# Tuning a minibinder against a response regulator domain

The target is a response regulatory domain-containing protein from a Betaproteobacteria bacterium, possibly one domain of a longer chain.

Target sequence: MENTKVLVADVPEEDEKIRECLPDHELVFVRTLSDAIRALRANGYRLVVIGMHFDESRMFELLQYTKALPAYKDVPVICVQCLEMGLAEAVLKNMDDAVKALGGTAFVDLRDHALHFRSHCQFLEQLATGNTGLSPN

Starting binder, 67 residues: QKFNKRILLWIIILVILNEVKKSGKNIDYEYLVELLKVYLKKQGIGDKDIKMAIKIFKILFNKFKKK

Structure prediction before any mutation:
């Protein structure tokens, strides 16, 4: 039916986890800010996923750029962390606050191999389909 | 190494912004920017990346201050 292209700006180490969350979607992977900008200008994406470690940790830079583009005003941009880091919950909360302040949908933790991973994966899939109409948690 | 400093940079910026938000005081933006530049240079962050970080800091500062 529809073309549900998803731009994924992340490090290769996180690709498999993102594919696991979005198995039925066309994923376009970019590794640098320059390539991401070129991709955003060349195509219309239904969802943009940005990893915390993207291009030497330029997640916020790409987020800000994407939401400044008029064509992406209403396109969800979600930020994710798949690799384990010893970050306190307060730091994760601050990340989510900053992502939302820059116009992103949320900062989502995909590190958990248990139920949290699956519910966060389902959230990503809902955004990619555009079939939700819901607000984020 | 270099990427670790960038992750730490964002964590530190967010801590600073949270303190500005909690204080409720009208804090001199230009003073904070100069402190941030000096700090980032000490962390070995390149000039292009410092400029981008300051742009994002400005956006976040204005958004958090309005609360």
């Amino acid at each position: 039916m529809e073309n549900t292209k998803v731009l994924v700006a992340d490090v290769p180490e996180e690709d498999e986890k993102i594919r696991e969350c979005l198995p039925d979607h066309e994923l376009v992977f970019v590794r640098t800010l320059s390539d991401a900008i070129r991709a955003l200008r060349a195509n219309g994406y239904r969802l943009v996923v940005i990893g915390m470690h993207f291009d030497e940790s330029r997640m916020f830079e790409l987020l800000q750029y994407t939401k400044a583009l008029p064509a992406y005003k209403d396109v969800p941009v979600i930020c994710v962390q798949c690799l384990e880091m010893g970050l306190a919950e307060a730091v994760l909360k601050n990340m989510d606050d900053a992502v939302k302040a820059l116009g992103g949908t949320a900062f989502v933790d995909l590190r958990d191999h248990a139920l949290h991973f699956r519910s966060h994966c389902q959230f990503l899939e809902q955004l990619a389909t555009g079939n939700t109409g819901l607000s984020p948690n | 190494q270099k990427f670790n400093k960038r992750i730490l940079l964002w964590i530190i910026i967010l801590v600073i912004l949270n303190e500005v938000k909690k204080s409720g005081k009208n804090i001199d933006y230009e003073y904070l920017v100069e402190l941030l530049k000096v700090y980032l240079k000490k962390q070995g962050i390149g000039d292009k990346d410092i400029k981008m970080a300051i742009k994002i800091f400005k956006i976040l500062f204005n958004k958090f201050k309005k609360k």

The site combines hydrophobic target residues, including Phe60, Met85, Leu87, Met95 and Ala98, with a charged stretch containing Glu56, Arg58 and Glu61. The binder faces it with its first and third helices.

All structures and binding outcomes here are computer predictions, not measurements. Each step makes one or two swaps in the best binder so far, called the parent.

## Step 1

Problem: What do Ile7→Met and Phe64→Gln do to the starting binder?

Solution: The pair is predicted to be neutral, so the parent stays. Binder position 7 moves from target Met85 to target Met52 and Ser57, while Gln64 gives up the ring's packing on target Asp97. Binder Phe3 gains target Leu87, and binder Asp49 loses its salt bridge to target Arg58. Gains and losses may cancel.

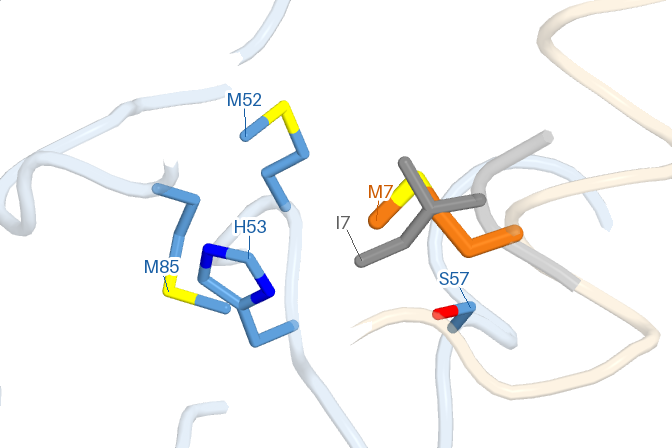
Ile7→Met near target Met52, Ser57 and Met85, with the old side chain gray, the new one orange and target residues blue. Only one of the repeated predictions is pictured each time, with dashes for its possible hydrogen bonds; the text goes by what most predictions agree on, which may be fewer bonds.

## Step 2

Problem: How does the binder fare with Met52→His and Phe64→Asn?

Solution: It ranks far worse, with no reliable pose, and is dropped. Binder Met52 lies against target Glu61 in the parent, and Phe64 against target Asp97. Since an amide at 64 was tolerated in step 1, suspicion falls on the stiffer, more polar histidine, though neither swap is isolated.

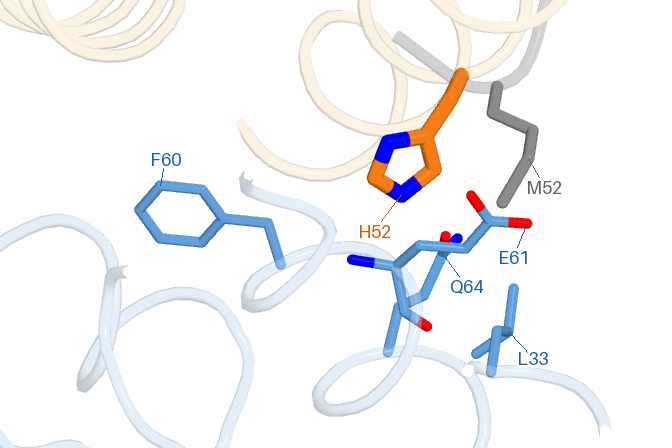
Binder Met52→His near target Phe60, Glu61 and Gln64.

## Step 3

Problem: What follows from Arg6→His with Lys63→Glu?

Solution: A predicted loss, so neither is kept. His6 removes a like-charge pairing with target Arg58 and rests on target Glu56 and Ser57, but lacks arginine's reach and dependable positive charge beside that glutamate. Glu63 touches target Ala101 as lysine did. Either charge change could be responsible.

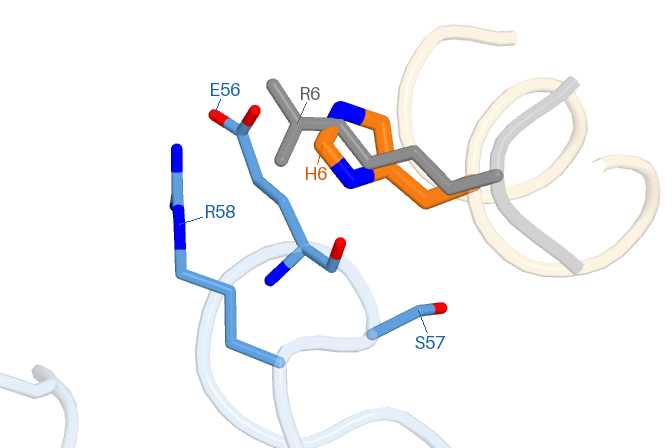
Arg6→His near target Glu56, Ser57 and Arg58.

## Step 4

Problem: What about Arg6→Phe alone?

Solution: It comes out far behind in the prediction, the pose becomes uncertain, and the parent stands. Binder Arg6 packs against target Glu56 and Arg58. A nonpolar ring probably suits this charged patch poorly, even though it removes the repulsion between arginines.

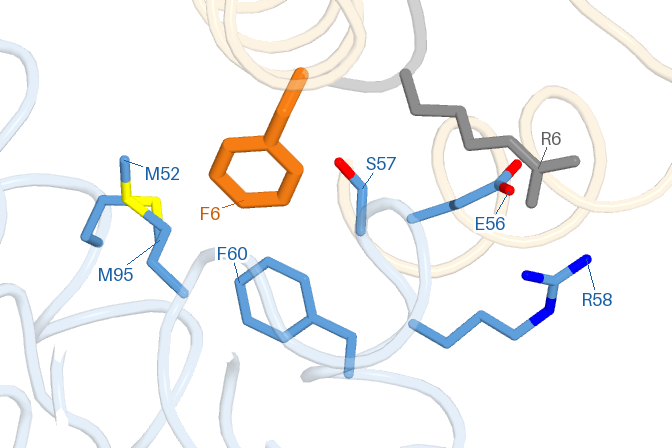
Arg6→Phe near target Glu56, Ser57, Arg58 and Phe60.

## Step 5

Problem: How does Leu14→Phe in the first helix fare?

Solution: It ranks better and becomes the parent. Phe14 meets the same target residues as leucine, Asn94, Met95 and Ala98, and its larger ring plausibly fills the space more fully. Binder Trp10 also gains target Met52, Ser57 and Met95, although some contacts lapse, including binder Asp49's salt bridge to target Arg58.

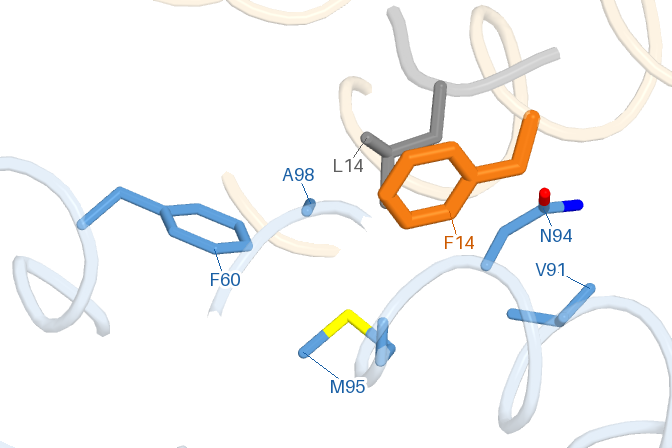
Leu14→Phe near target Asn94, Met95 and Ala98.

## Step 6

Problem: What happens with Lys2→Leu and Phe3→Met in the binder's opening loop?

Solution: The pair is predicted to be beneficial and is carried forward. Lys2 had no stable partner, whereas Leu2 nestles against target His53, Leu83 and Met85. Met3 keeps target Met85 but releases Leu87. The new hydrophobic packing at position 2 is a plausible cause, though the swaps are not separated.

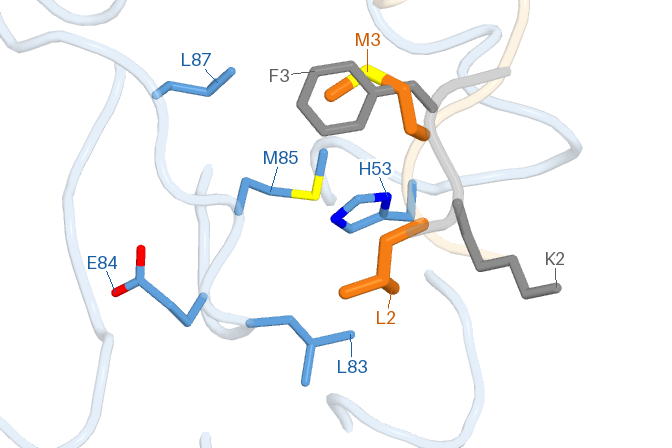
Lys2→Leu and Phe3→Met near target His53, Leu83, Met85 and Leu87.

## Step 7

Problem: In this parent, what is the effect of Arg6→Phe with Leu60→Phe?

Solution: A large predicted loss, with no dependable pose, so both are discarded. The parent's Arg6 hydrogen-bonds to the backbone of target Glu56 and forms salt bridges with Glu56 and Glu61, none of which phenylalanine can do. Binder Leu60 rests on target Asp97 and Ala98. Because Arg6→Phe was already damaging alone, we learn little about a ring at 60.

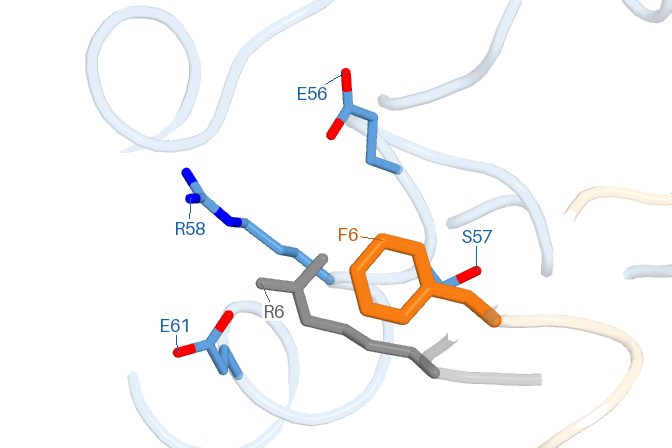
Arg6→Phe near target Glu56, Ser57, Arg58 and Glu61.

## Step 8

Problem: Where do Ile7→Leu and Trp10→Tyr leave the design?

Solution: It comes out ahead in the prediction and replaces the parent. Both positions touch less: Leu7 keeps only target Met52, and Tyr10 only target Phe60. However, binder Phe14 now reaches target Phe60, and binder Asn4 meets target Glu56. The smaller ring may let the helix settle more comfortably, or leucine may favor its helical shape.

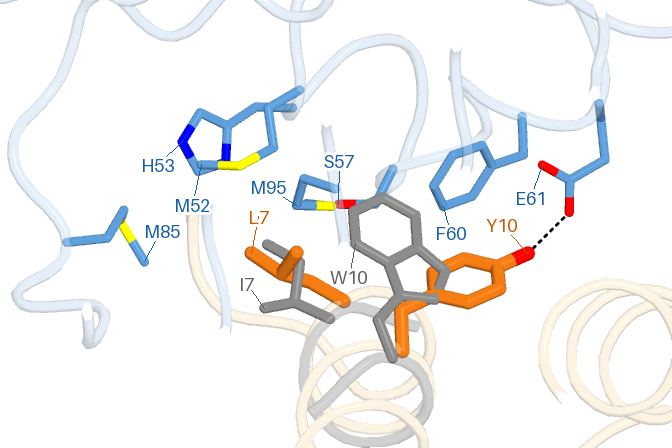
Ile7→Leu and Trp10→Tyr near target Met52, Phe60 and Glu61.

## Step 9

Problem: What do Met52→Leu and Ile59→Leu do in the binder's third helix?

Solution: They are predicted to be neutral and are not adopted. Leu52 retains target Phe60 and Glu61 but loses Gln64. Leu59 sits against target Ala101, which isoleucine only grazed. Similar hydrophobic side chains seem interchangeable here.

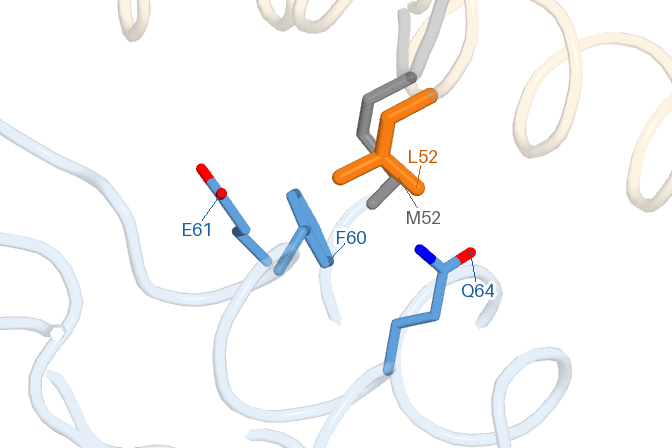
Binder Met52→Leu near target Phe60, Glu61 and Gln64.

## Step 10

Problem: How does the binder respond to Leu2→Ala with Leu7→Val?

Solution: It ranks far worse, so the leucines stay. Ala2 loses the packing on target His53 and Leu83 and a backbone hydrogen bond to His53. Val7 shifts from target Met52 to Met85, and binder Phe14 slips off target Phe60 and Ala98. Shortening both side chains apparently loosens this end of the binder and unsettles the helix beyond.

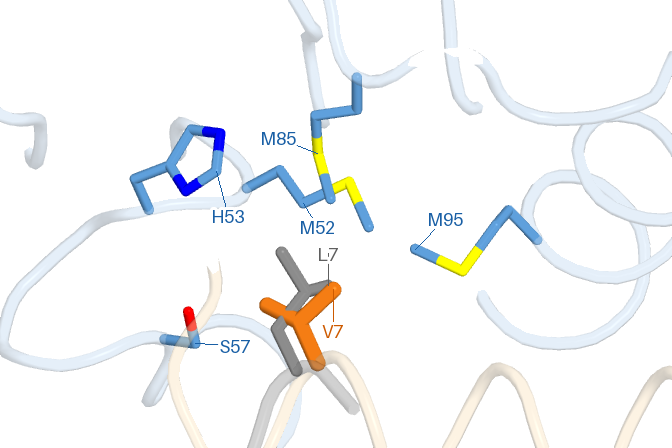
Leu7→Val near target Met52, His53 and Met85.

## Step 11

Problem: What comes of Tyr29→Ile and Lys66→Ala?

Solution: A predicted gain, and both enter the parent. Neither position has a lasting target contact before or after, so the interface does not explain it. An effect on the binder's own helices is possible.

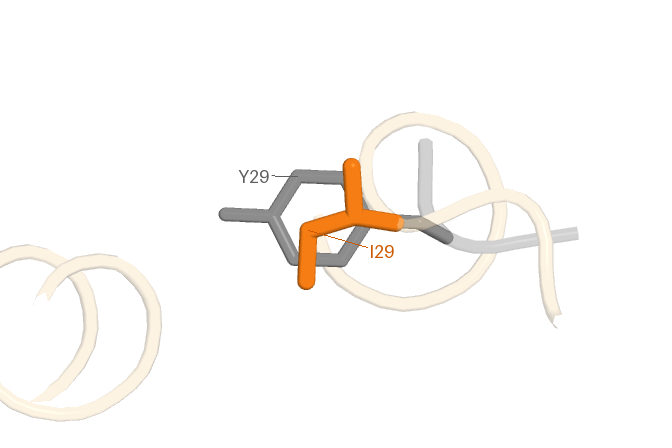
Tyr29→Ile, with no target residue close enough to draw.

## Step 12

Problem: How do Tyr10→Lys and Leu60→Lys fare?

Solution: They are predicted to be strongly deleterious, leave no trustworthy pose, and are rejected. In the parent, Tyr10 lies on target Phe60 and Leu60 on target Asp97 and Ala98. Burying charges at these packing positions is probably costly, even with Asp97 nearby, though the blame cannot be divided.

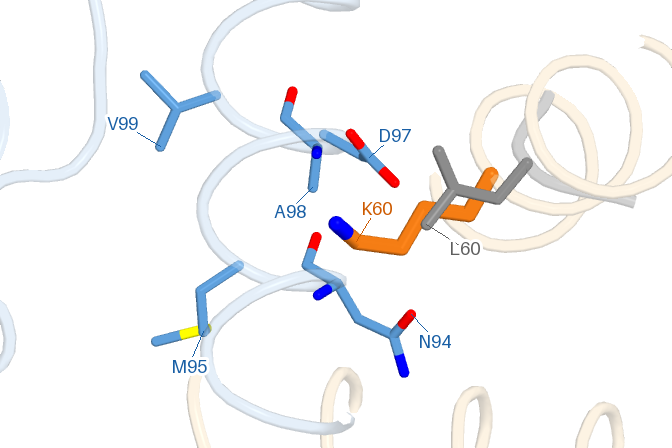
Leu60→Lys, laid onto the parent's pose, near target Met95, Asp97 and Ala98.

## Step 13

Problem: What is the effect of Asn4→Thr with Leu9→Met?

Solution: This variant ranks better and becomes the parent. Like asparagine, Thr4 touches target Glu56 and hydrogen-bonds to target Ser57, while position 9 stays clear of the target. Target Glu61 gains a salt bridge from binder Arg6 and a hydrogen bond from binder Tyr10. The swaps may help indirectly by adjusting how the first helix sits.

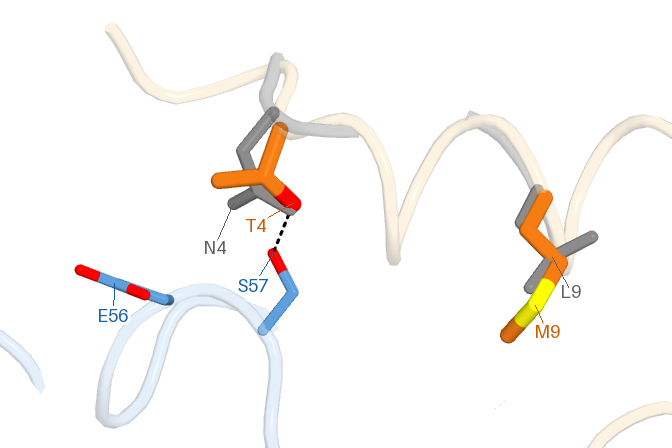
Asn4→Thr and Leu9→Met, with target Glu56 and Ser57.

## Step 14

Problem: What does Lys55→Pro do in the third helix?

Solution: It comes out behind in the prediction and is set aside. Lysine's hydrogen bond to target Gln64 gives way to a glancing touch. Binder Arg6 loses its salt bridge to target Glu61 and binder Ile11 leaves target Leu87, despite new packing elsewhere. Proline lacks a backbone NH and may also strain the helix.

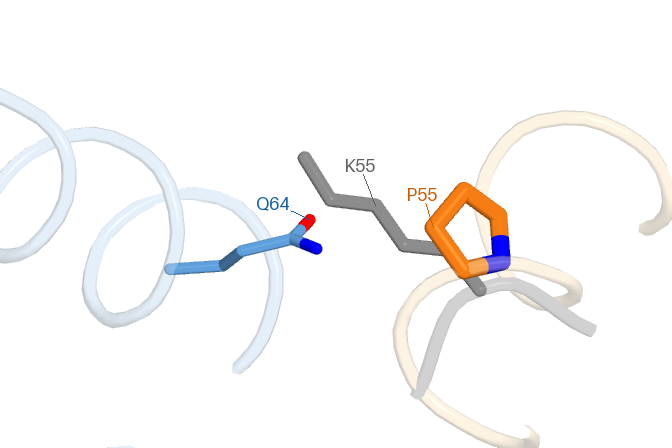
Lys55→Pro near target Gln64, with the old binder laid onto the new pose.

## Step 15

Problem: How does the binder fare with Tyr31→Lys and Met52→Leu?

Solution: It ranks about the same, and the parent remains. Position 31 has no steady partner, while Leu52 keeps target Glu61 and trades Gln64 for Phe60. Binder Ile56 gains target Ala98, but the polar links from Arg6 and Tyr10 to target Glu61 vanish, as does Lys55's to target Gln64. Those links therefore seem dispensable, making helix strain a likelier explanation for step 14.

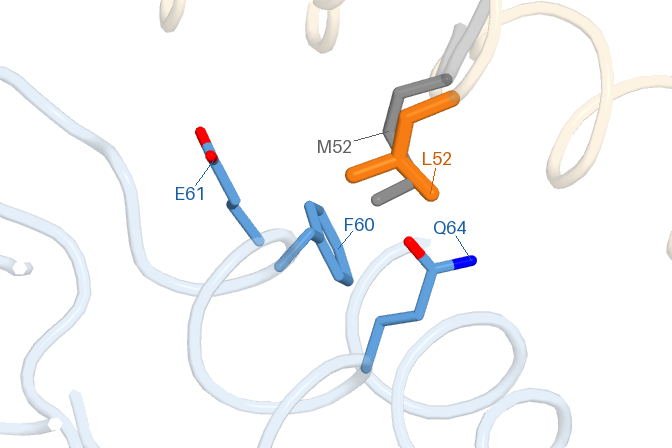
Binder Met52→Leu beside target Phe60, Glu61 and Gln64.

## Step 16

Problem: What follows from Gln1→Ser and Tyr39→Glu?

Solution: The prediction is essentially unchanged, so neither is taken up. Both positions lack stable target contacts before and after, which fits their tolerance of these swaps.

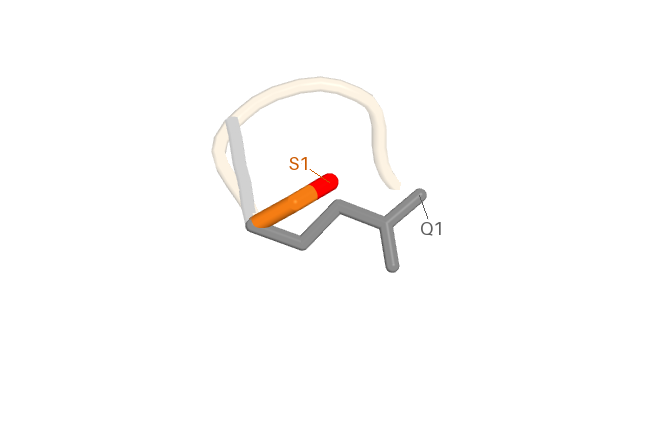
Gln1→Ser, with no target residue near enough to show.

## Step 17

Problem: What happens with Ile59→Leu and Leu60→Glu?

Solution: A large predicted loss, without a credible pose, so the parent is retained. Binder Ile59 only brushes target Ala101, and leucine was tolerated there in step 9. Glutamate is the likelier culprit, replacing hydrophobic packing on target Ala98 with a negative charge beside target Asp97.

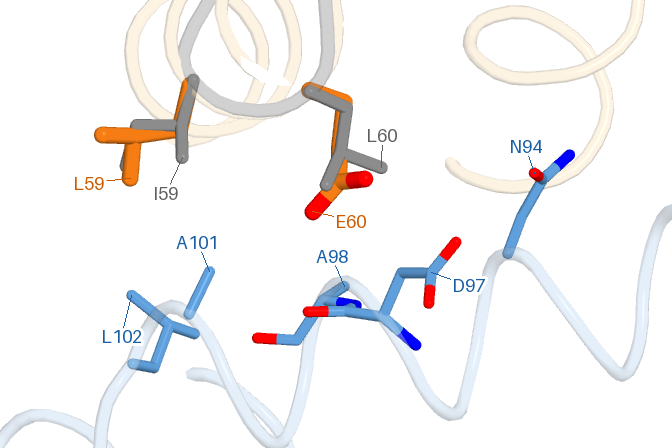
Ile59→Leu and Leu60→Glu, laid onto the parent's pose, near target Asp97, Ala98 and Ala101.

## Step 18

Problem: How do Arg6→Gln and Leu17→Asn fare?

Solution: They rank far worse, no convincing pose emerges, and both are dropped. Glutamine can hydrogen-bond but lacks the charge and length that binder Arg6 brings to target Glu56 and Glu61. Leu17 scarcely meets target Asn94, though asparagine there could weaken the helix. The result fits the other losses at position 6 without isolating that swap.

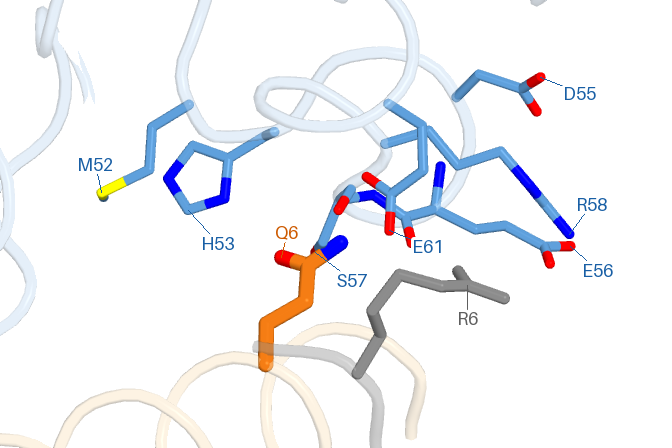
Arg6→Gln, laid onto the parent's pose, near target Glu56, Ser57, Arg58 and Glu61.

## What the target wants

The best design comes from step 13. It ranks far better than the start, has a confidently predicted interface, and carries Lys2→Leu, Phe3→Met, Asn4→Thr, Ile7→Leu, Leu9→Met, Trp10→Tyr, Leu14→Phe, Tyr29→Ile and Lys66→Ala.

Final sequence: QLMTKRLLMYIIIFVILNEVKKSGKNIDIEYLVELLKVYLKKQGIGDKDIKMAIKIFKILFNKFKAK

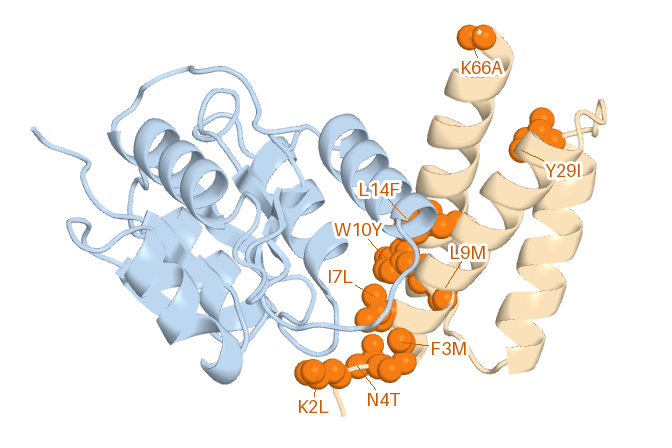
The final complex, with the target pale blue, the binder pale orange and side chains that differ from the start as orange spheres.

The predictions favor arginine at binder position 6, reaching the backbone of target Glu56 and the charge of Glu61. Every variant replacing it ranks worse. They also favor Phe14 against target Phe60, Asn94, Met95 and Ala98, with Tyr10 on target Phe60. In the opening loop, hydrophobic Leu2 and Met3 cover target His53 and Met85, and a small polar residue at 4 hydrogen-bonds to target Ser57. On the third helix, the favored pattern is methionine or leucine at 52, Ile56 against target Phe60 and Leu102, and Leu60 on target Asp97 and Ala98.

The predictions argue against proline at binder position 55 and, on evidence from paired swaps, against charges at 10 or 60, histidine at 52, and shrinking positions 2 and 7 together.